# Swapping antibody side chains against a YCII-related domain

One asparagine stood out in this site on a YCII-related domain-containing protein from Pseudomonadota. It sat in a strand, and two consecutive residues of the starting antibody's CDR-H3 made backbone hydrogen bonds to it. All structures and binding outcomes here were computed, not measured.

Target: MFVVSMAMTGQMDKAKAHMAGHNAWVKQGVDDGVFVLVGNLKPGPGGCLFAVNVDREALDARIATDPFVSEGIVAVEVTETVIHTADKNLQFLEGK

Starting antibody Fv: VH: QVQLQESGPGLVKPSETLSVTCTVSGGSVTDPYYSLGWIRQPPGKGLEWIGSIFYKGFTFYNPSLKSRVTISVDTSKNQFSLKLSSVTAADTAVYYCARGYTEYYLYPPPPTLAYFVHWGQGTLVTVSS VL: DIQMTQSPSTLSASVGDSVTITCRASQSVSNVVAWYQQKPGKAPKLLIYKASSLQSGVPSRFSGSGSGTEFTLTISSLQPDDFATYYCQQSYDFEVTFGQGTKLEIK

Computed backbone of the complex, before any changes:
Amino acid sequence: MFVVSMAMTGQMDKAKAHMAGHNAWVKQGVDDGVFVLVGNLKPGPGGCLFAVNVDREALDARIATDPFVSEGIVAVEVTETVIHTADKNLQFLEGK
Amino acid sequence: QVQLQESGPGLVKPSETLSVTCTVSGGSVTDPYYSLGWIRQPPGKGLEWIGSIFYKGFTFYNPSLKSRVTISVDTSKNQFSLKLSSVTAADTAVYYCARGYTEYYLYPPPPTLAYFVHWGQGTLVTVSS
Amino acid sequence: DIQMTQSPSTLSASVGDSVTITCRASQSVSNVVAWYQQKPGKAPKLLIYKASSLQSGVPSRFSGSGSGTEFTLTISSLQPDDFATYYCQQSYDFEVTFGQGTKLEIK
């Protein structure tokens, strides 16, 4: 599993023009079964994505297609982890 | 309880820089859940947002004023300040500082929520020769 | 930029009446709308946030509704203390816009 942190850089004028593309990008990752959790950082501004079923190379290639990344609107940090123990309703994440 | 108090010169000459400082007590100017804003009201007229400073020093300004506005924070004094350059008589107003509860959303829309919970009493700044 | 158009500009009513003030956004602002009351010589006071959430300490005769582009503030059982000017405010995309205000006059 990868934890993907996205912190906004303050190029907010660009965010308005690219919001629809970014939203479609997030939705595609959810629909592809890659993003299993999507949240917002608190405090913000920023987001957090939990990615499974990909290796680091495939994840980096996916992230590079986000308009918020390619336009420099967000700074990205990726942390790799393996889920050892999950709640019974989330057991499908164990070993990911 | 959070309290805000504006201070500054009540009279500014045309073409000079208007400067107002807000002192915050009972709360911090660095609270990540709050933005710090300036709103003005010309006599007998409505409220006009000037701009806000958000978490980590991140600023947004009213597009009509953006070229003339600077908002800054002094964390050591727990204050934030407004500077408005090249003033005219049209800049005569009551200037309010305000502290807005603020949330940020990278996904999904809306990108921001902000509403001003704490207000100063306002200070009249007159632009006159 | 998002504009907030408030109506009516002035509203006259009697104590005990119910009144409605409307605010229209030039584009969708979801529910990120707040309402403020301002009395002469005083700072604005927050009444409603997120279109319909009542701020702590505000009487329950104040209520808000709406989403998207159309928003209303309703004051039921109007009291003499409700004589004031009311402002709506949006904050959708880091930029804040106020409506032009509605002056509520008690007959």
């Amino acid at each position: 599993m990868f934890v993907v942190s996205m912190a906004m850089t303050g190029q907010m004028d660009k965010a308005k023009a690219h919001m629809a593309g970014h939203n479609a990008w997030v939705k595609q990752g959810v629909d592809d079964g890659v993003f299993v959790l999507v949240g917002n950082l608190k405090p913000g501004p920023g987001g957090c994505l939990f990615a499974v079923n990909v290796d680091r190379e495939a994840l980096d290639a996916r992230i590079a297609t986000d308009p918020f990344v390619s336009e420099g609107i967000v700074a990205v940090e990726v942390t790799e982890t393996v889920i050892h123990t999950a709640d019974k309703n989330l057991q499908f994440l164990e070993g990911k | 309880q959070v309290q805000l108090q504006e201070s500054g010169p009540g009279l500014v000459k045309p073409s000079e820089t208007l400067s107002v400082t807000c002192t915050v007590s009972g709360g911090s100017v660095t609270d990540p859940y709050y933005s710090l804003g300036w709103i003005r009201q010309p006599p007998g007229k409505g409220l006009e947002w000037i701009g806000s400073i958000f978490y980590k020093g991140f600023t947004f300004y009213n597009p009509s004023l953006k070229s003339r506005v600077t908002i800054s924070v002094d964390t050591s004094k727990n204050q934030f300040s407004l500077k408005l350059s090249s003033v005219t008589a049209a800049d005569t107003a009551v200037y309010y500082c305000a502290r807005g509860y603020t949330e940020y959303y990278l996904y999904p829309p809306p990108p921001t929520l902000a509403y001003f919970v704490h207000w100063g009493q306002g200070t009249l700044v007159t632009v006159s020769s | 930029d998002i504009q907030m158009t408030q109506s009516p500009s002035t509203l006259s009513a009697s104590v005990g009446d119910s009144v409605t003030i409307t605010c229209r956004a030039s584009q969708s602002v979801s529910n990120v709308v707040a309402w403020y009351q301002q009395k002469p010589g005083k700072a604005p006071k927050l009444l409603i946030y997120k279109a319909s959430s009542l701020q702590s300490g505000v009487p329950s005769r104040f209520s808000g509704s709406g989403s998207g582009t159309e928003f209303t503030l309703t004051i039921s059982s109007l009291q003499p203390d409700d004589f004031a000017t009311y402002y709506c405010q949006q904050s959708y995309d880091f930029e804040v816009t106020f409506g032009q205000g509605t002056k509520l006059e008690i007959k």

Heavy- and light-chain residues carry the prefixes H: and L:, and unprefixed residues, including that asparagine, N40, belong to the target. Numbering is sequential along each chain. Every design was built on and compared with the template, the best design so far.

## CDR-H3 across strand and helix

With H:F60L + H:Y107W, predicted binding diminished. In CDR-H2, leucine still touched M12. In CDR-H3, tryptophan kept the tyrosine's contacts with N23, V26 and V38 and its backbone bond to N40. The contacts did not explain the decline, and neither swap could be blamed alone.

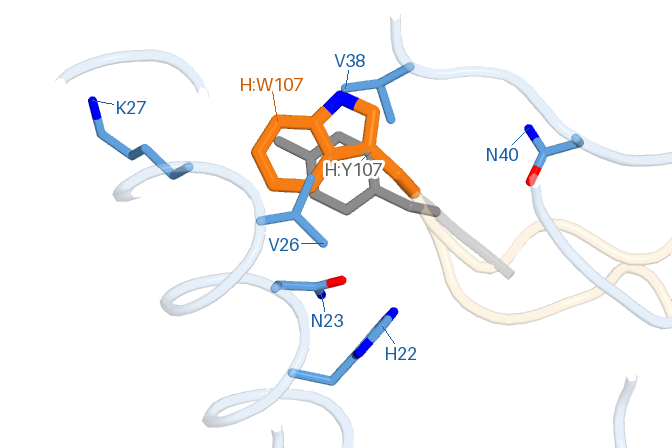
H:Y107W near H22, N23, V26, K27, V38 and N40, with the old side chain gray, the new one orange and target residues blue. In every panel, a dashed line is a polar contact in that particular model; the description keeps to bonds found in a majority of the models.

Benchmarked against the template, H:Y107A ranked far lower for predicted binding. The complex could no longer be modelled reliably. Tyrosine had reached from N23 and V26 in a helix to V38 in a strand, a span that alanine's methyl group presumably could not cover.

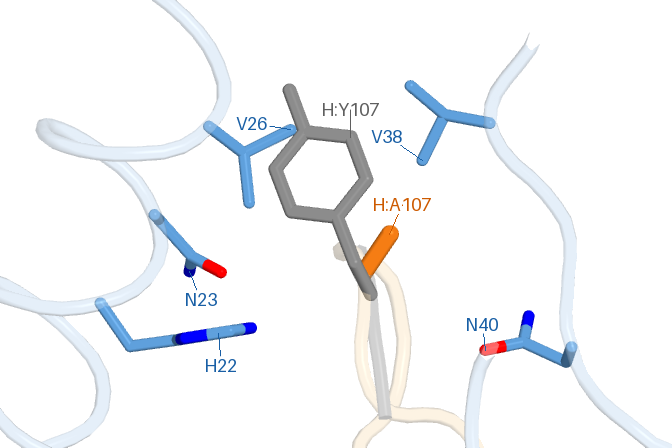
H:Y107A with H22, N23, V26, V38 and N40.

Binding-wise, H:L106I was predicted to be about unchanged, so the template stayed. Isoleucine kept the leucine's contacts with M6, G46, G47 and F68 and the bond to N40. It lost M8 but added packing and a backbone bond with H22. This largely nonpolar pocket seemed to accept either isomer.

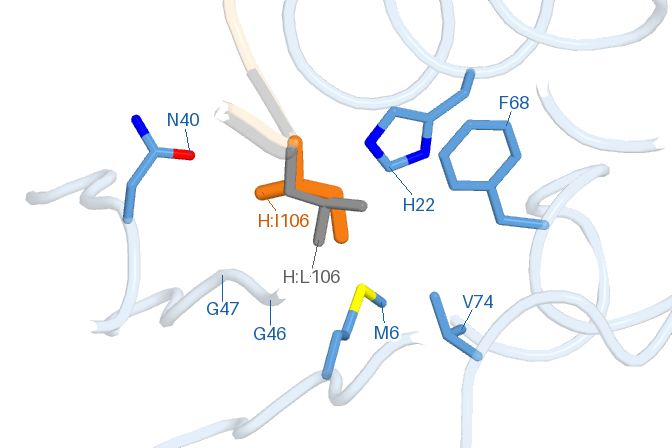
H:L106I among M6, H22, N40, G46, G47, F68 and V74.

For H:P111E, predicted binding fell sharply. Proline had rested against M19, whereas glutamate gave no dependable model of the complex. A charge probably suited the greasy methionine poorly, and losing proline may also have loosened the loop.

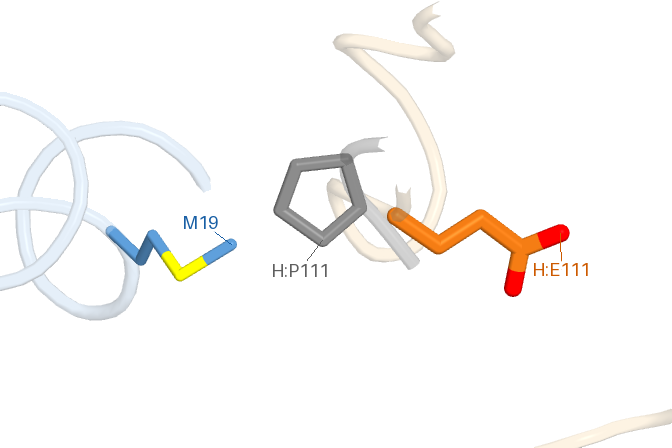
H:P111E beside M19.

## CDR-H2 and the light-chain edge

H:Y55Q + H:F60V ranked about level with the template in the predictions and was not adopted. Glutamine traded the tyrosine's packing on P43 for a hydrogen bond to the G44 backbone, while valine still reached M12. The new bond may have offset the lost packing, though neither swap was tested alone.

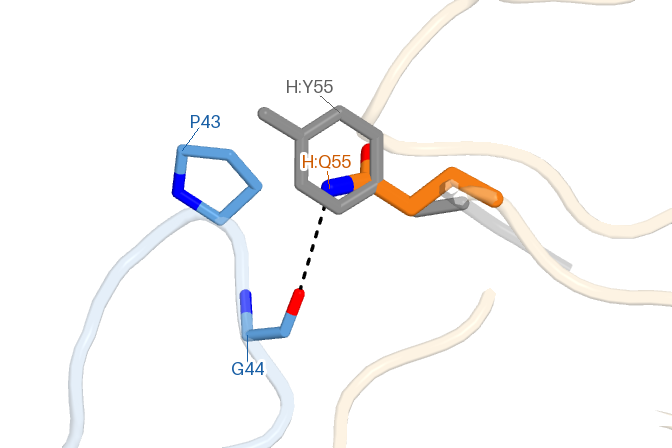
H:Y55Q beside P43 and G44.

Modelled binding was impaired by H:F58A, and the antibody's placement became uncertain. The phenylalanine had lain against G10, M12 and P45. Glycine and proline offer surfaces that a flat ring can cover, and alanine was probably too small to replace it.

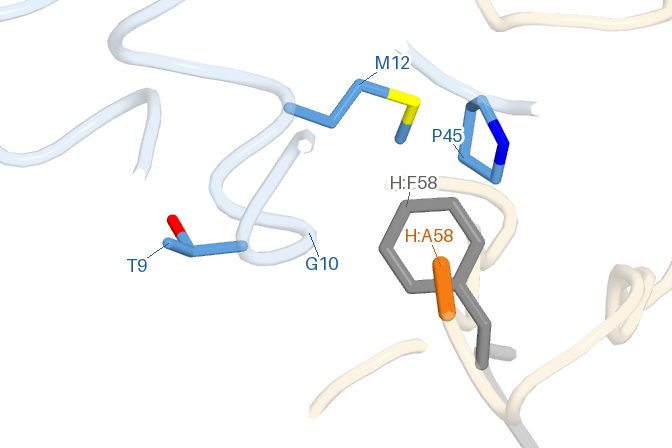
H:F58A with T9, G10, M12 and P45.

The CDR-L3 swap L:D93P weakened predicted binding. Proline still touched K16 but could not form the aspartate's salt bridge. Neighbouring L:F94 picked up A15 and K16, apparently without making up the difference.

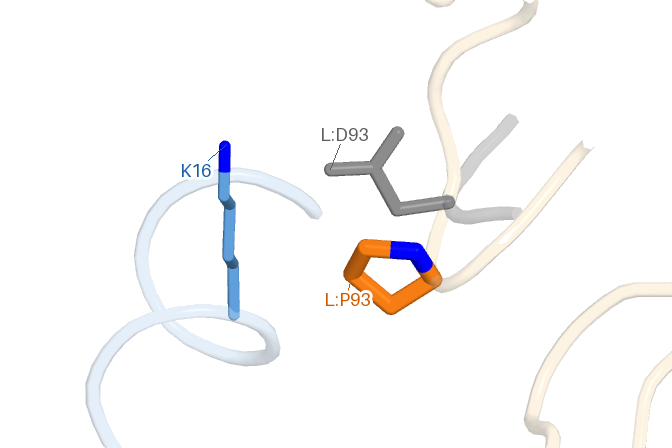
L:D93P beside K16.

## Along the CDR-H3 loop

Against the template, H:P109D ranked lower for computed binding. Proline had packed against N23, but aspartate only grazed N23 and M19, and H:P111 lost its hold on M19. The swap may have disturbed the shape of this proline-rich stretch.

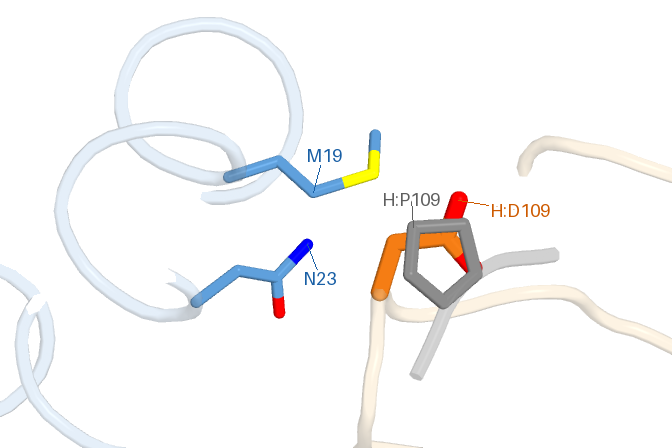
H:P109D near M19 and N23.

Predicted binding improved with H:L106F, which became the template. Phenylalanine kept M6, G46, G47 and the N40 bond, gave up M8 and F68, and gained L49 along with packing and a backbone bond at H22. Elsewhere, the salt bridge from H:K66 to D13 was lost. Isoleucine had also reached H22 without benefit, so the larger, flatter ring probably filled the pocket better.

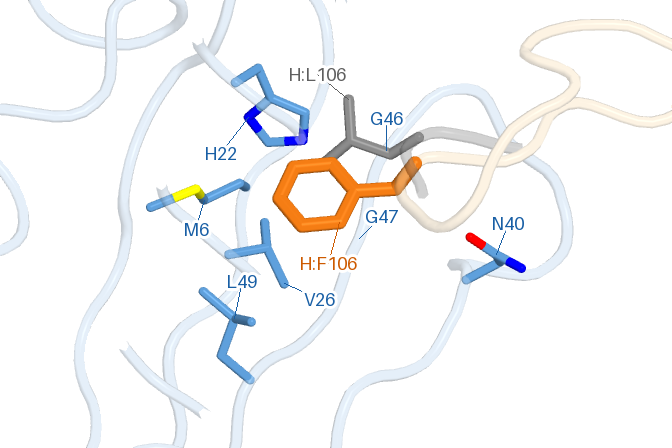
H:L106F among M6, H22, V26, N40, G46, G47 and L49.

H:F54N + H:P111L + H:T112I enhanced predicted binding, and all three swaps were carried forward. Leucine took over the proline's contact with M19, a natural nonpolar pairing. H:N54 only brushed P45, and position 112 had no lasting contact before or after. H:Y55 gained packing and a hydrogen bond at G44, and H:F58 reached M8, while H:F106 lost its bond to H22. No single swap could be credited.

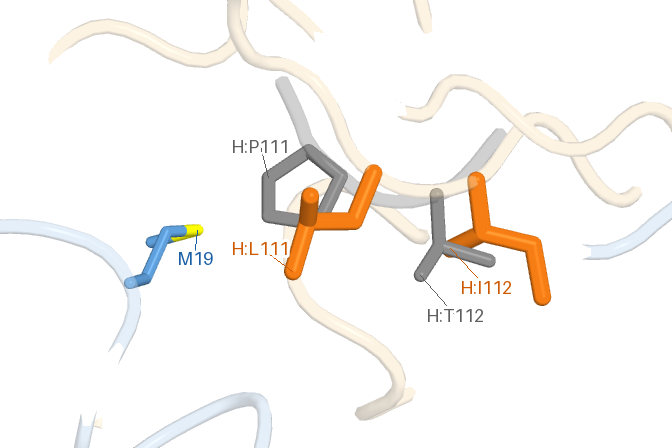
H:P111L and H:T112I with M19.

Benchmarked against this template, H:Y33I + H:F106L + H:Y107L ranked far lower for predicted binding. H:L106 kept the N40 bond but none of the ring's packing, and H:L107 held V26 and V38 but lost N23. In CDR-H1, position 33 gave up its faint contact with K42 and P43, and H:L111 also came off M19. Removing both CDR-H3 rings together was the likeliest cause.

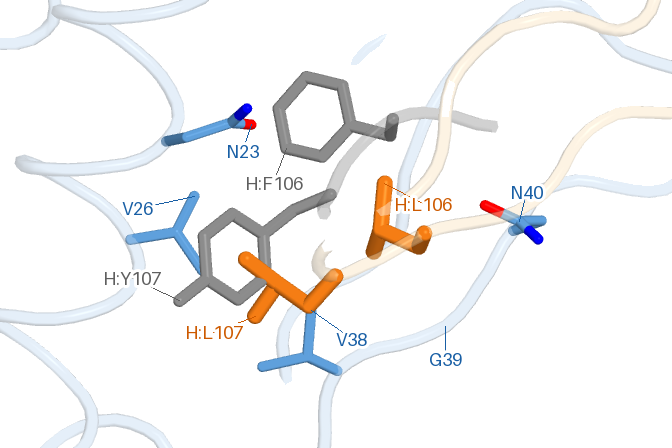
H:F106L and H:Y107L with N23, V26, V38, G39 and N40, the old binder laid onto the new pose.

## The rim around M12, K16 and N23

Binding-wise, H:F58I + H:Y105R + L:D93G was predicted to be impaired. Isoleucine kept G10, M12 and P45 but lost M8 and T9. Arginine scarcely met N40, where tyrosine had packed. Glycine gave up the salt bridge to K16, although L:D1 formed one instead. Each position lost contact, so any could have contributed.

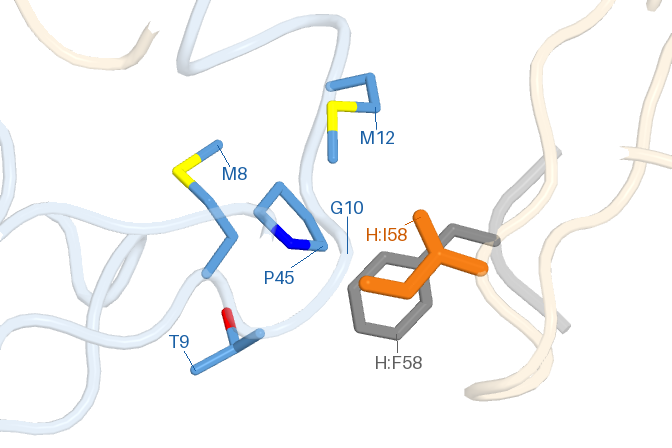
H:F58I with M8, T9, G10, M12 and P45.

With H:F60Y + H:P109Y + H:L111Y, computed binding diminished. H:Y60 stayed on M12, and H:Y109 touched M19 as well as N23. However, H:Y111 lost the leucine's contact with M19, and H:Y107 left N23. Two added rings may have crowded the loop against the helix.

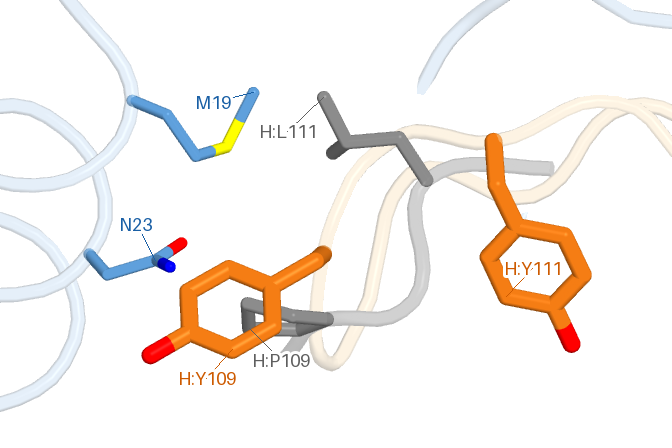
H:P109Y and H:L111Y near M19 and N23.

H:Y33D + H:P108K ranked above the template for predicted binding and replaced it. Aspartate made no lasting contact where tyrosine had grazed K42 and P43. Position 108, previously without a steady partner, formed a backbone hydrogen bond to N23. H:F106 regained L49 and its H22 bond, and H:I112 reached M12, while H:P109 left N23 and L:F94 left M12. Unlike proline, lysine has a backbone NH to donate, which may have mattered more than its charge, though the swap was not isolated.

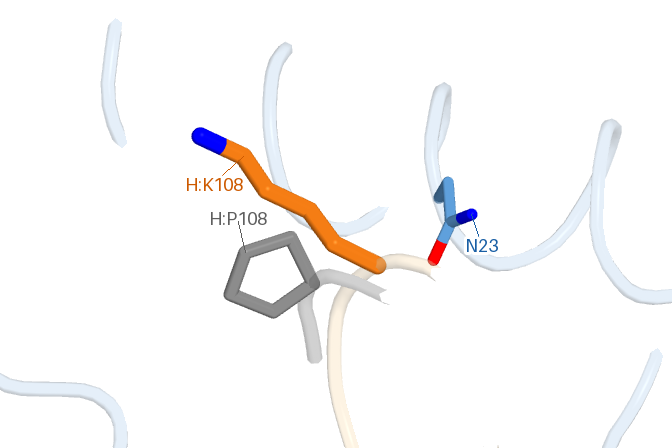
H:P108K beside N23.

Modelled binding was severely impaired by H:F116I + L:S30G + L:D93E. Positions H:116 and L:30 had no steady target contact in either form, and L:93 only brushed K16 with either acid. Yet H:Y107 lost its packing on N23 and V26 and took over the backbone bond to N23 from H:K108. The damage was probably indirect, through a shift in CDR-H3.

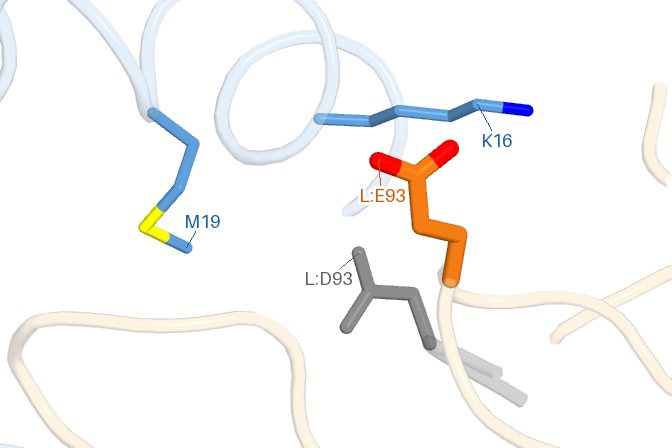
L:D93E near K16 and M19, in the design with three swaps.

L:D93E alone also lowered predicted binding, though less steeply, suggesting that the other two swaps had added to the loss. Glutamate, like aspartate, hardly reached K16, and L:F94 replaced H:I112 against M12. These contacts gave no clear reason for the decline, but keeping the charge was evidently not enough.

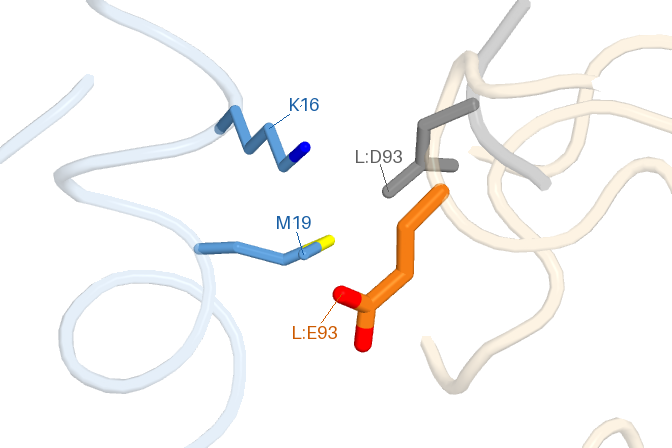
L:D93E as a single swap, near K16 and M19.

## The assembled interface

The best design carried H:Y33D + H:F54N + H:L106F + H:P108K + H:P111L + H:T112I. Its predicted binding was far better than that of the starting antibody, and its interface was modelled with confidence.

Final antibody Fv: VH: QVQLQESGPGLVKPSETLSVTCTVSGGSVTDPDYSLGWIRQPPGKGLEWIGSINYKGFTFYNPSLKSRVTISVDTSKNQFSLKLSSVTAADTAVYYCARGYTEYYFYKPPLILAYFVHWGQGTLVTVSS VL: DIQMTQSPSTLSASVGDSVTITCRASQSVSNVVAWYQQKPGKAPKLLIYKASSLQSGVPSRFSGSGSGTEFTLTISSLQPDDFATYYCQQSYDFEVTFGQGTKLEIK

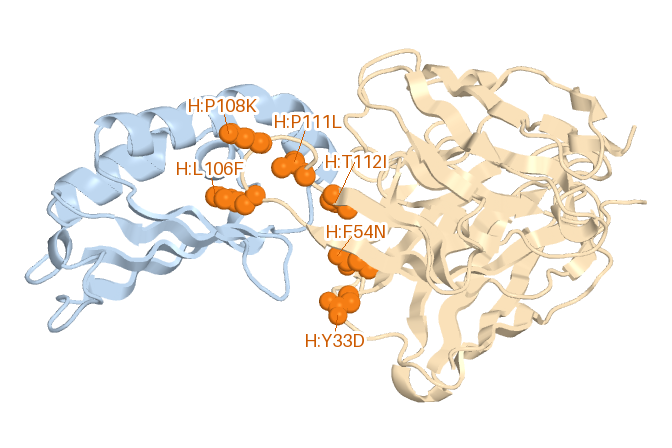
The whole final complex, with the target pale blue, the binder pale orange and side chains that differ from the start as orange spheres.

The predictions favored an interface carried by three aromatic side chains: phenylalanine at H:106 among M6, H22, G46, G47 and L49, tyrosine at H:107 against N23 and V26, and phenylalanine at H:58 across M8, T9, G10 and P45. Backbone hydrogen bonds to N40, H22 and N23 accompanied this packing.

Around that core, they favored a nonpolar, non-aromatic residue at H:111 against M19, and proline at H:109. Swaps made only in groups also supported lysine at H:108 and isoleucine at H:112. M12 stayed in contact with every side chain tried at H:60. Aspartate remained the preferred residue at L:93, even though L:E95 held the salt bridge to K16 in the final model.

The changes to avoid, according to the predictions, were shrinking the core rings, placing acids at H:109 or H:111, and adding tyrosines at both of those positions.